The target is a toxin from the PVC group of bacteria, or possibly one domain of that toxin. Its binding site is mostly helical surface, with a short stretch of strand alongside, and it mixes hydrophobic side chains with polar and acidic ones.

The target sequence is: MNLVLSPAAISDLQAISQHTLQTWGEEQETRYLDAIWQTLEKVRTHPEAFRSRTDLHHGCRSVRSGRHVIFYITTGTSVEVIRILHAAMDFSSHLTPD

The starting design is a helical minibinder of 71 residues: QESALEAFRAAAESGDSSALLKAAFRLVELAKGSRSEQRRFVREAARILERSGPSETLRRVMARILSEAEQ

Predicted structure:
Amino acid sequence: MNLVLSPAAISDLQAISQHTLQTWGEEQETRYLDAIWQTLEKVRTHPEAFRSRTDLHHGCRSVRSGRHVIFYITTGTSVEVIRILHAAMDFSSHLTPD
Amino acid sequence: QESALEAFRAAAESGDSSALLKAAFRLVELAKGSRSEQRRFVREAARILERSGPSETLRRVMARILSEAEQ
């Protein structure tokens, strides 16, 4: 399937990259981004393998990568990542429709 | 600016997804000051991705990141 990141998810990923770089350095940023990317590849290849979260958003599923949770939907032939949120966040307030 | 594109090219040729993601984000930050430079960098980065060996999945994600920078 095709993997698509929403504008919000791109912004989330950029923020994660900057925060990890500032807090832990470039080597940790690289490793953390690689782990996220590998998880996204699993989502792309097995989009129905992970937990359903229709309680948060219609058709939504989630999968954890490190300290973050990746939220995504499937749209025909594509997997769209909606958000990548820190596990400590209140997910419902950050997963508004649109 | 030209050195940021060369770093992007090197990352793309390496096939390392995390290196390419980092290079894309750095390039986007540098281009924010000029729409004409931003469009030029996005086009050249797209050509680099097309000629390099990253997976089609990685290439599409990179193209979306660069496209969002244009918006």
């Amino acid at each position: 399937m095709n993997l698509v990141l929403s504008p919000a998810a791109i912004s989330d990923l950029q923020a994660i990259s900057q925060h990890t770089l500032q807090t832990w350095g470039e080597e940790q940023e690289t490793r953390y981004l690689d782990a996220i990317w590998q998880t996204l590849e699993k989502v792309r290849t097995h989009p129905e393998a992970f937990r359903s979260r229709t309680d948060l958003h219609h058709g939504c599923r989630s999968v954890r990568s490190g300290r973050h949770v990746i939220f995504y939907i499937t749209t025909g032939t594509s997997v769209e990542v909606i958000r990548i949120l820190h596990a400590a966040m209140d997910f419902s307030s950050h997963l508004t429709p649109d | 600016q030209e050195s940021a594109l060369e770093a992007f090219r090197a990352a793309a040729e390496s096939g390392d997804s995390s290196a390419l993601l980092k290079a894309a984000f750095r390039l986007v930050e540098l281009a924010k000051g000029s729409r004409s430079e931003q469009r030029r960098f996005v086009r050249e980065a797209a050509r680099i991705l097309e000629r390099s060996g990253p997976s089609e999945t990685l290439r599409r994600v990179m193209a979306r990141i660069l496209s969002e920078a244009e918006q």

All structures and binding effects here are computed rather than measured, so they may be mistaken. Each mutant is made from the working design, the best one so far, and is compared with it.

Problem: What happens when Leu58, in the binder's fourth helix, is changed to Tyr?

Solution: The mutant ranks lower and is set aside. Leu58 rests against the target's Trp37, whereas with Tyr the binder cannot be placed reliably, so the new contacts are unknown. The longer, rigid ring may not fit the space beside the tryptophan.

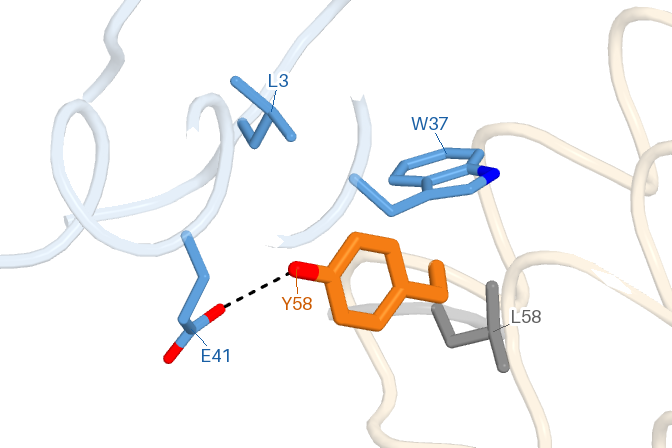
Leu58 to Tyr near the target's Leu3, Trp37 and Glu41, with the old side chain gray, the new one orange and target residues blue. Dashes in these pictures mark polar contacts in a single prediction; a bond that most other predictions lack is treated as absent in the text.

Problem: How does the binder fare with Leu21 to Ala and Arg26 to Gln, both in its second helix?

Solution: It is predicted to bind far worse, and neither edit is kept. The binder's Leu21 lies against the target's Trp37, and its Arg26 forms a salt bridge with the target's Glu29. The mutant has no trustworthy pose. Losing hydrophobic bulk and losing a positive charge could both hurt, but their shares cannot be separated.

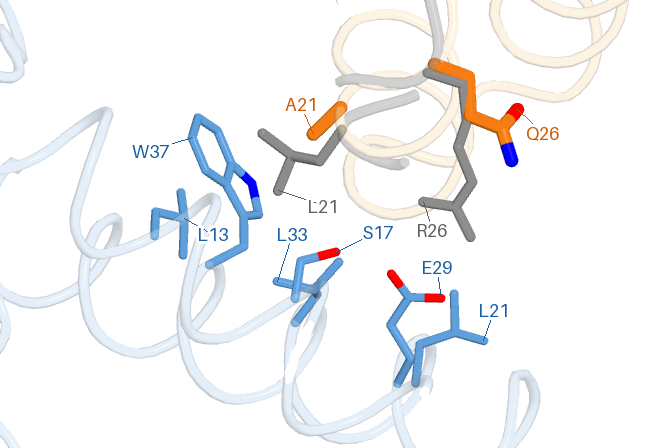
Leu21 to Ala and Arg26 to Gln, laid onto the earlier design's pose, with the target's Leu13, Ser17, Leu21, Glu29, Leu33 and Trp37.

Problem: What comes of Phe25 to Trp, in the binder's second helix?

Solution: Predicted binding is worse, so Phe stays. Its ring sits against the target's Leu13, Gln14 and Ser17, while the Trp mutant has no dependable position on the target. The larger double ring is plausibly a poor match for a surface that accommodates phenylalanine.

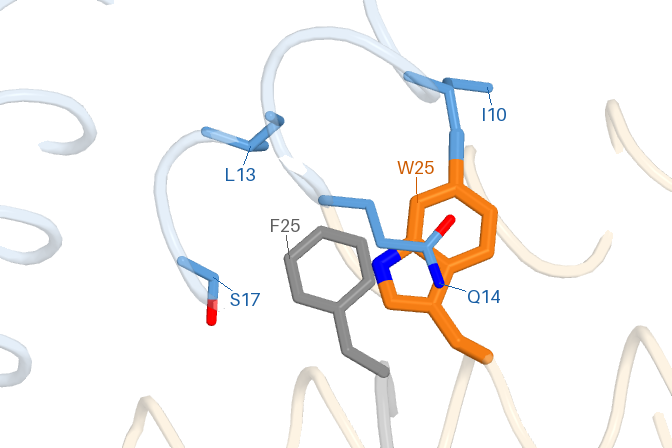
Phe25 to Trp beside the target's Ile10, Leu13, Gln14 and Ser17.

Problem: How does Arg64 to Ser, in the binder's fourth helix, affect the design?

Solution: This mutant ranks higher and becomes the working design. Arg64 leans on the target's Ile10, which the short Ser only grazes. Reduced contact does not itself explain a gain. One possibility is that a long, flexible, charged side chain is costly to hold against a hydrophobic residue.

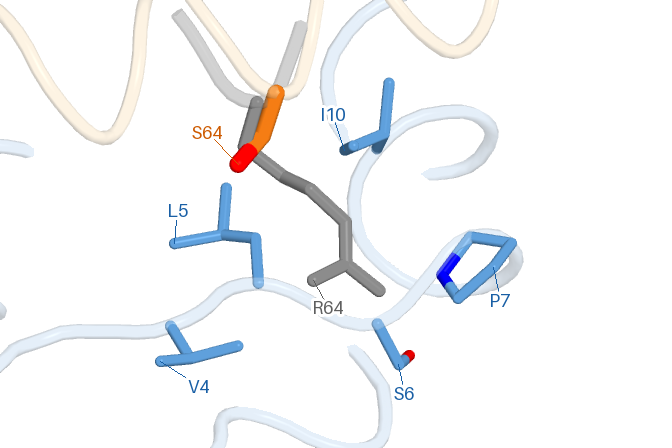
Arg64 to Ser near the target's Val4, Leu5, Ser6, Pro7 and Ile10.

Problem: What does Glu68 to His do, near the end of the binder's fourth helix?

Solution: The ranking is about the same, and Glu is retained. Both side chains lie against the target's Pro7 and Ile10, and His adds a hydrogen bond to the target's Ser11. Such a bond may bring little because it only replaces bonds to water.

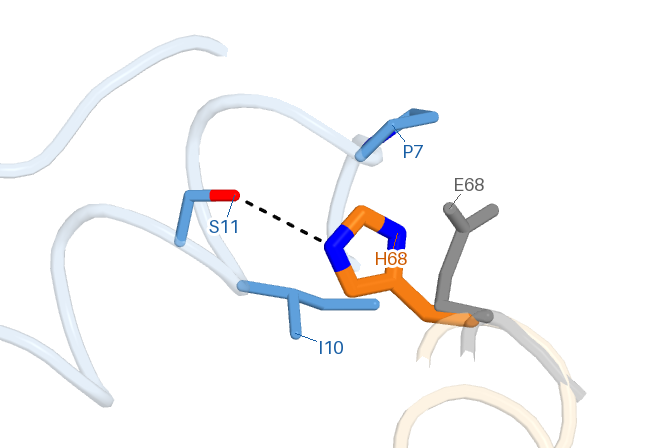
Glu68 to His with the target's Pro7, Ile10 and Ser11.

Problem: What follows from Phe41 to Tyr, in the binder's third helix?

Solution: Predicted binding is essentially unchanged, and the edit is not adopted. Neither ring makes lasting contact with the target, so the added hydroxyl has no evident partner there.

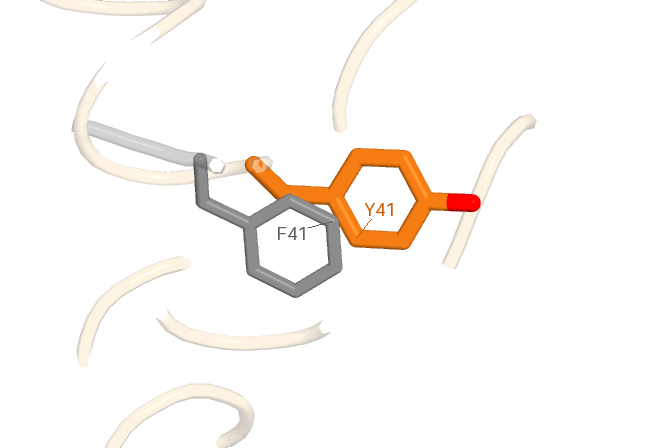
Phe41 to Tyr, with no target residue close enough to be drawn.

Problem: How does Ser17 to Pro turn out, at the start of the binder's second helix?

Solution: The binder is predicted to bind better, and Pro17 is carried forward. Like the Ser before it, Pro touches the target's Trp37. Its nonpolar ring probably suits the aromatic surface better than a hydroxyl does. Proline is also well tolerated in the first turn of a helix, where it may steady the backbone.

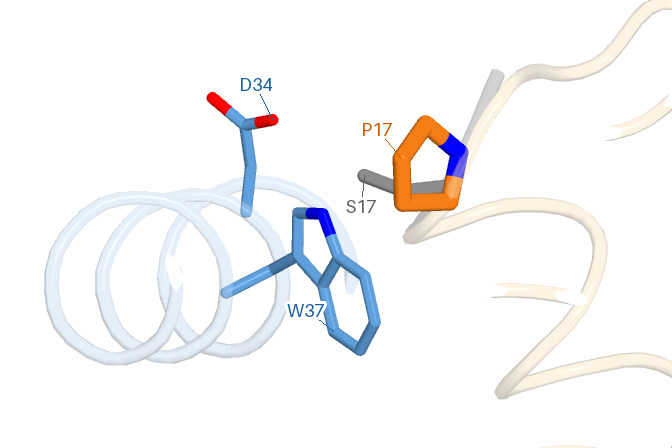
Ser17 to Pro next to the target's Asp34 and Trp37.

Problem: With Pro17 in place, what is the effect of Glu68 to His in the binder?

Solution: It ranks about level with the working design, which stays as it is. His keeps the contact that Glu has with the target's Pro7 and Ile10 and again bonds to Ser11. Elsewhere, the binder's Leu21 picks up contact with the target's Leu33, without a clear net benefit.

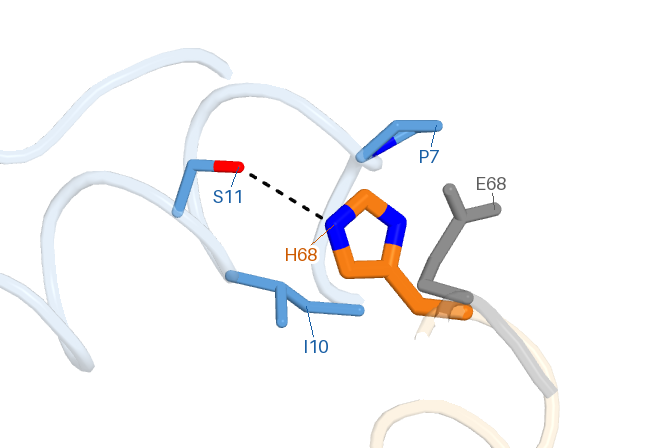
Glu68 to His alongside the target's Pro7, Ile10 and Ser11.

Problem: What happens with Leu30 to Ala in the binder's second helix, together with Ser55 to Asp in the loop before its fourth?

Solution: The pair ranks higher, and both edits join the working design. Position 30 has no stable contact with the target as either Leu or Ala. Ser55 has none either, and Asp55 brings a negative charge near the target's Glu41, which would ordinarily be unfavorable. The contacts therefore do not explain the gain, and neither edit can be credited alone.

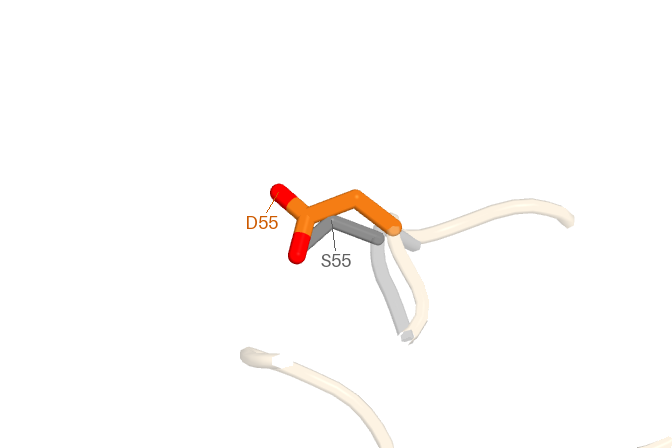
Ser55 to Asp, with no target residue near enough to appear.

Problem: How does the binder respond to Arg26 to Asn, in its second helix?

Solution: It is predicted to bind worse, so Arg remains. The salt bridge to the target's Glu29 disappears, and the short, neutral Asn finds no steady partner. A new contact between the binder's Leu21 and the target's Leu13 does not make up the difference. The position seems to favor a long, positive side chain, which also fits the earlier mutant containing Gln26.

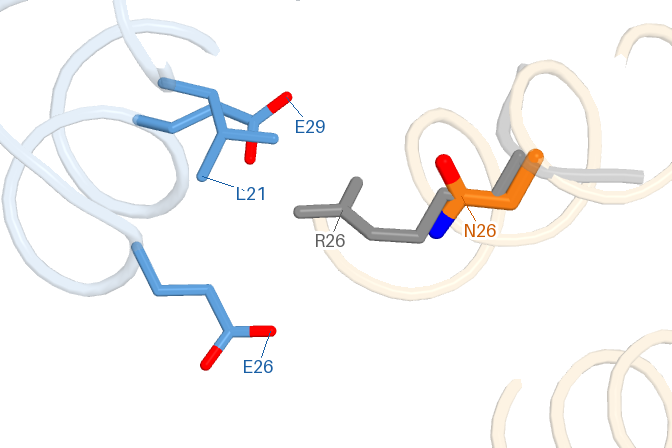
Arg26 to Asn near the target's Leu21, Glu26 and Glu29.

Problem: What results from Pro54 to Ile, in the loop before the binder's fourth helix?

Solution: The mutant ranks higher and takes over as the working design. Neither Pro nor Ile is in sustained contact with the target, so the interface offers no explanation. Removing proline's backbone restraint might let the loop settle differently.

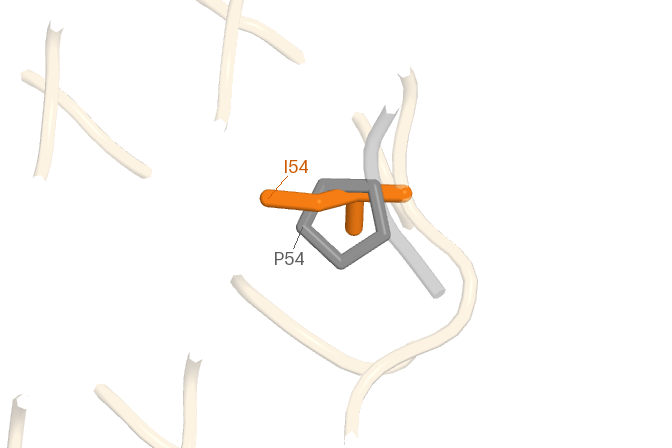
Pro54 to Ile, with no target residue within drawing range.

Problem: What is the outcome of Lys22 to Tyr, in the binder's second helix?

Solution: Predicted binding gets worse, and the edit is dropped. Lys22 forms a salt bridge with the target's Glu26, hydrogen-bonds to its Thr30, and lies along its Glu29, Thr30 and Leu33. Tyr rests on the target's Leu21, Glu26 and Glu29 but makes neither polar link. The binder's Arg26 also loses its salt bridge to the target's Glu29 and touches the target's Leu21 instead. Aromatic packing appears to be a poor substitute for charge pairing on this acidic patch.

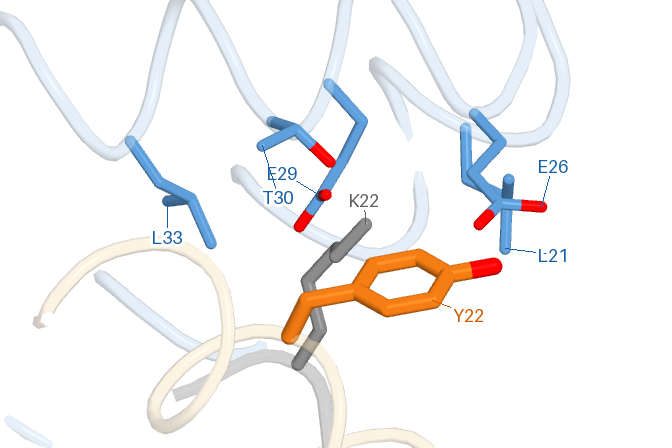
Lys22 to Tyr among the target's Leu21, Glu26, Glu29, Thr30 and Leu33.

Problem: Now that the binder carries Ala30, Ile54 and Asp55, how does Glu68 to His compare?

Solution: Once more the ranking hardly moves, and Glu68 stays. His preserves the packing on the target's Pro7 and Ile10 and adds the same hydrogen bond to Ser11. Across these backgrounds, the extra bond brings no clear predicted advantage.

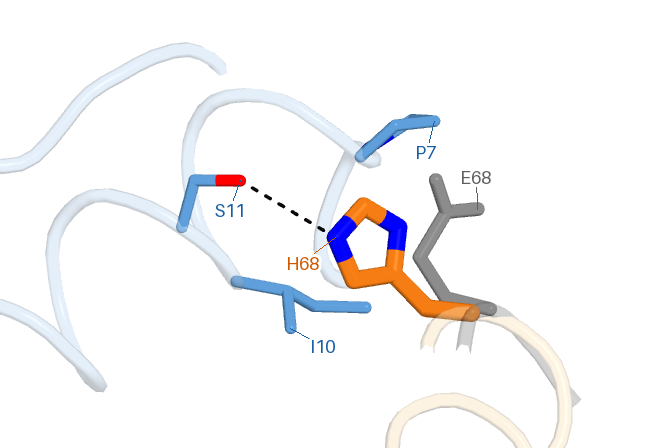
Glu68 to His, shown with the target's Pro7, Ile10 and Ser11.

Problem: What comes of Ala31 to Thr in the binder's second helix, combined with Ala46 to Lys in its third?

Solution: This mutant is predicted to bind better, and both edits are kept. Neither position holds a contact with the target before or after, so the contacts leave the gain unexplained. An effect on the binder's own fold or overall charge is possible, but which edit matters is unknown.

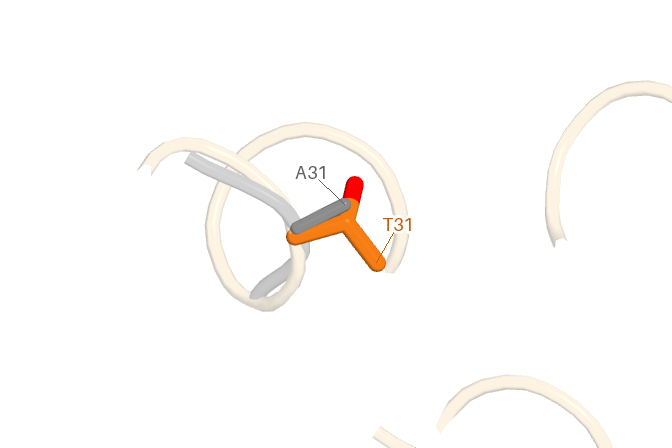
Ala31 to Thr, with no target residue close enough to show.

Problem: How does Phe25 to Val, in the binder's second helix, turn out?

Solution: It ranks far lower and is discarded. Val still touches the target's Gln14 and Ser17 but lacks Phe's contact with Leu13, and the binder's Lys22 comes away from the target's Leu33. Val is probably too short to fill the space, and its branched shape is also less suited to a helix. Together with the Trp result, this suggests a need for closely matched size and shape.

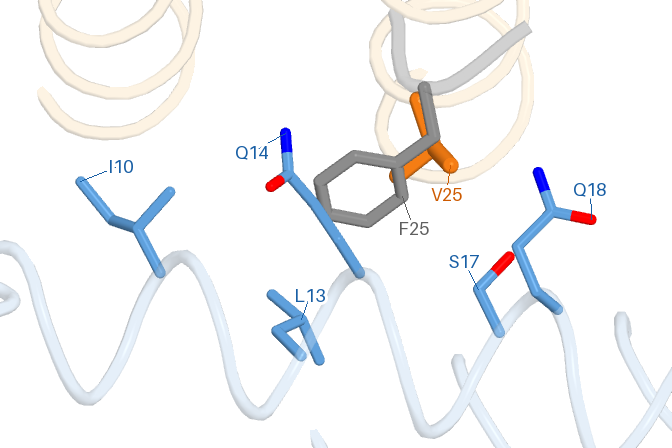
Phe25 to Val facing the target's Ile10, Leu13, Gln14, Ser17 and Gln18.

Problem: What does Phe25 to Tyr do at the same binder position?

Solution: The mutant is predicted to bind worse, and Phe25 is retained. Tyr keeps contact with the target's Leu13 and Gln14 and hydrogen-bonds to the backbone of its Ile10, but loses the contact with its Ser17. Accommodating the hydroxyl may shift the ring or cost more in lost water than the bond repays. As with Trp and Val, departing from phenylalanine seems to spoil the fit.

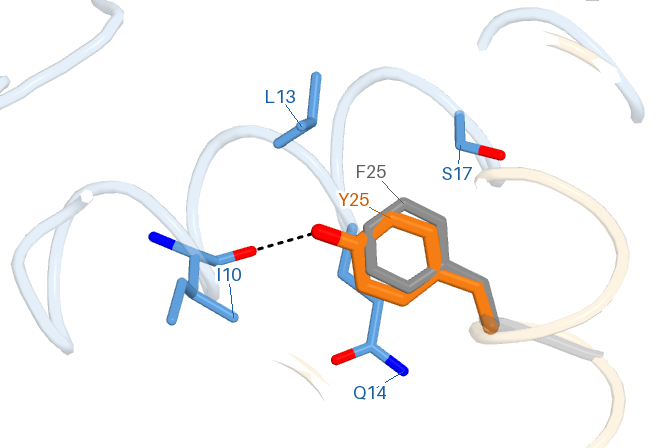
Phe25 to Tyr against the target's Ile10, Leu13, Gln14 and Ser17.

The best design overall carries Ser17 to Pro, Leu30 to Ala, Ala31 to Thr, Ala46 to Lys, Pro54 to Ile, Ser55 to Asp and Arg64 to Ser. It ranks far higher than the starting design, and its interface is predicted with confidence.

Its sequence is: QESALEAFRAAAESGDPSALLKAAFRLVEATKGSRSEQRRFVREAKRILERSGIDETLRRVMASILSEAEQ

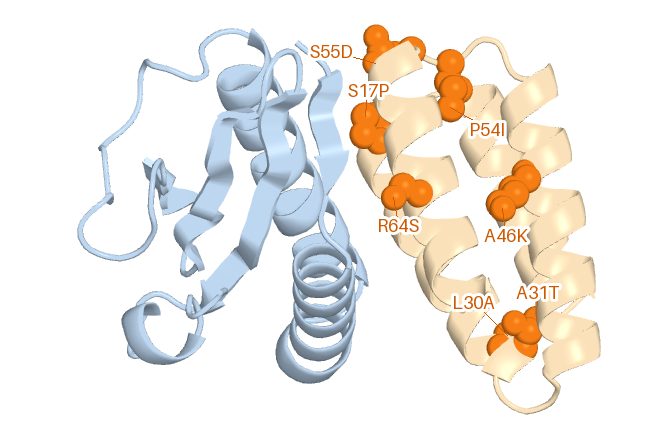
The whole final complex, with the target pale blue, the binder pale orange and the side chains that differ from the start as orange spheres.

The predictions favor a binder that covers this target's hydrophobic surface with its second and fourth helices. Binder residues Pro17, Thr57, Leu58 and Val61 gather around the target's Trp37, with Thr57 and Val61 also reaching the target's strand. The binder's Ser18 and Leu21 lie on the target's Leu33, and its Ile65 and Glu68 cover the target's Ile10. Among the side chains tried, the predictions prefer Pro at binder position 17, Leu at 58, Phe at 25 against the target's Leu13, and a small Ser at 64. For the target's acidic Glu26 and Glu29, they favor long, positive partners, the binder's Lys22 and Arg26.

The predictions argue against replacing those charges with neutral side chains, putting Tyr at binder position 58, or making Phe25 larger, smaller or more polar. A new hydrogen bond alone gives no assurance of better predicted binding. Several gains come from edits with little or no direct contact, so the binder's loops and noncontacting helix positions also deserve attention.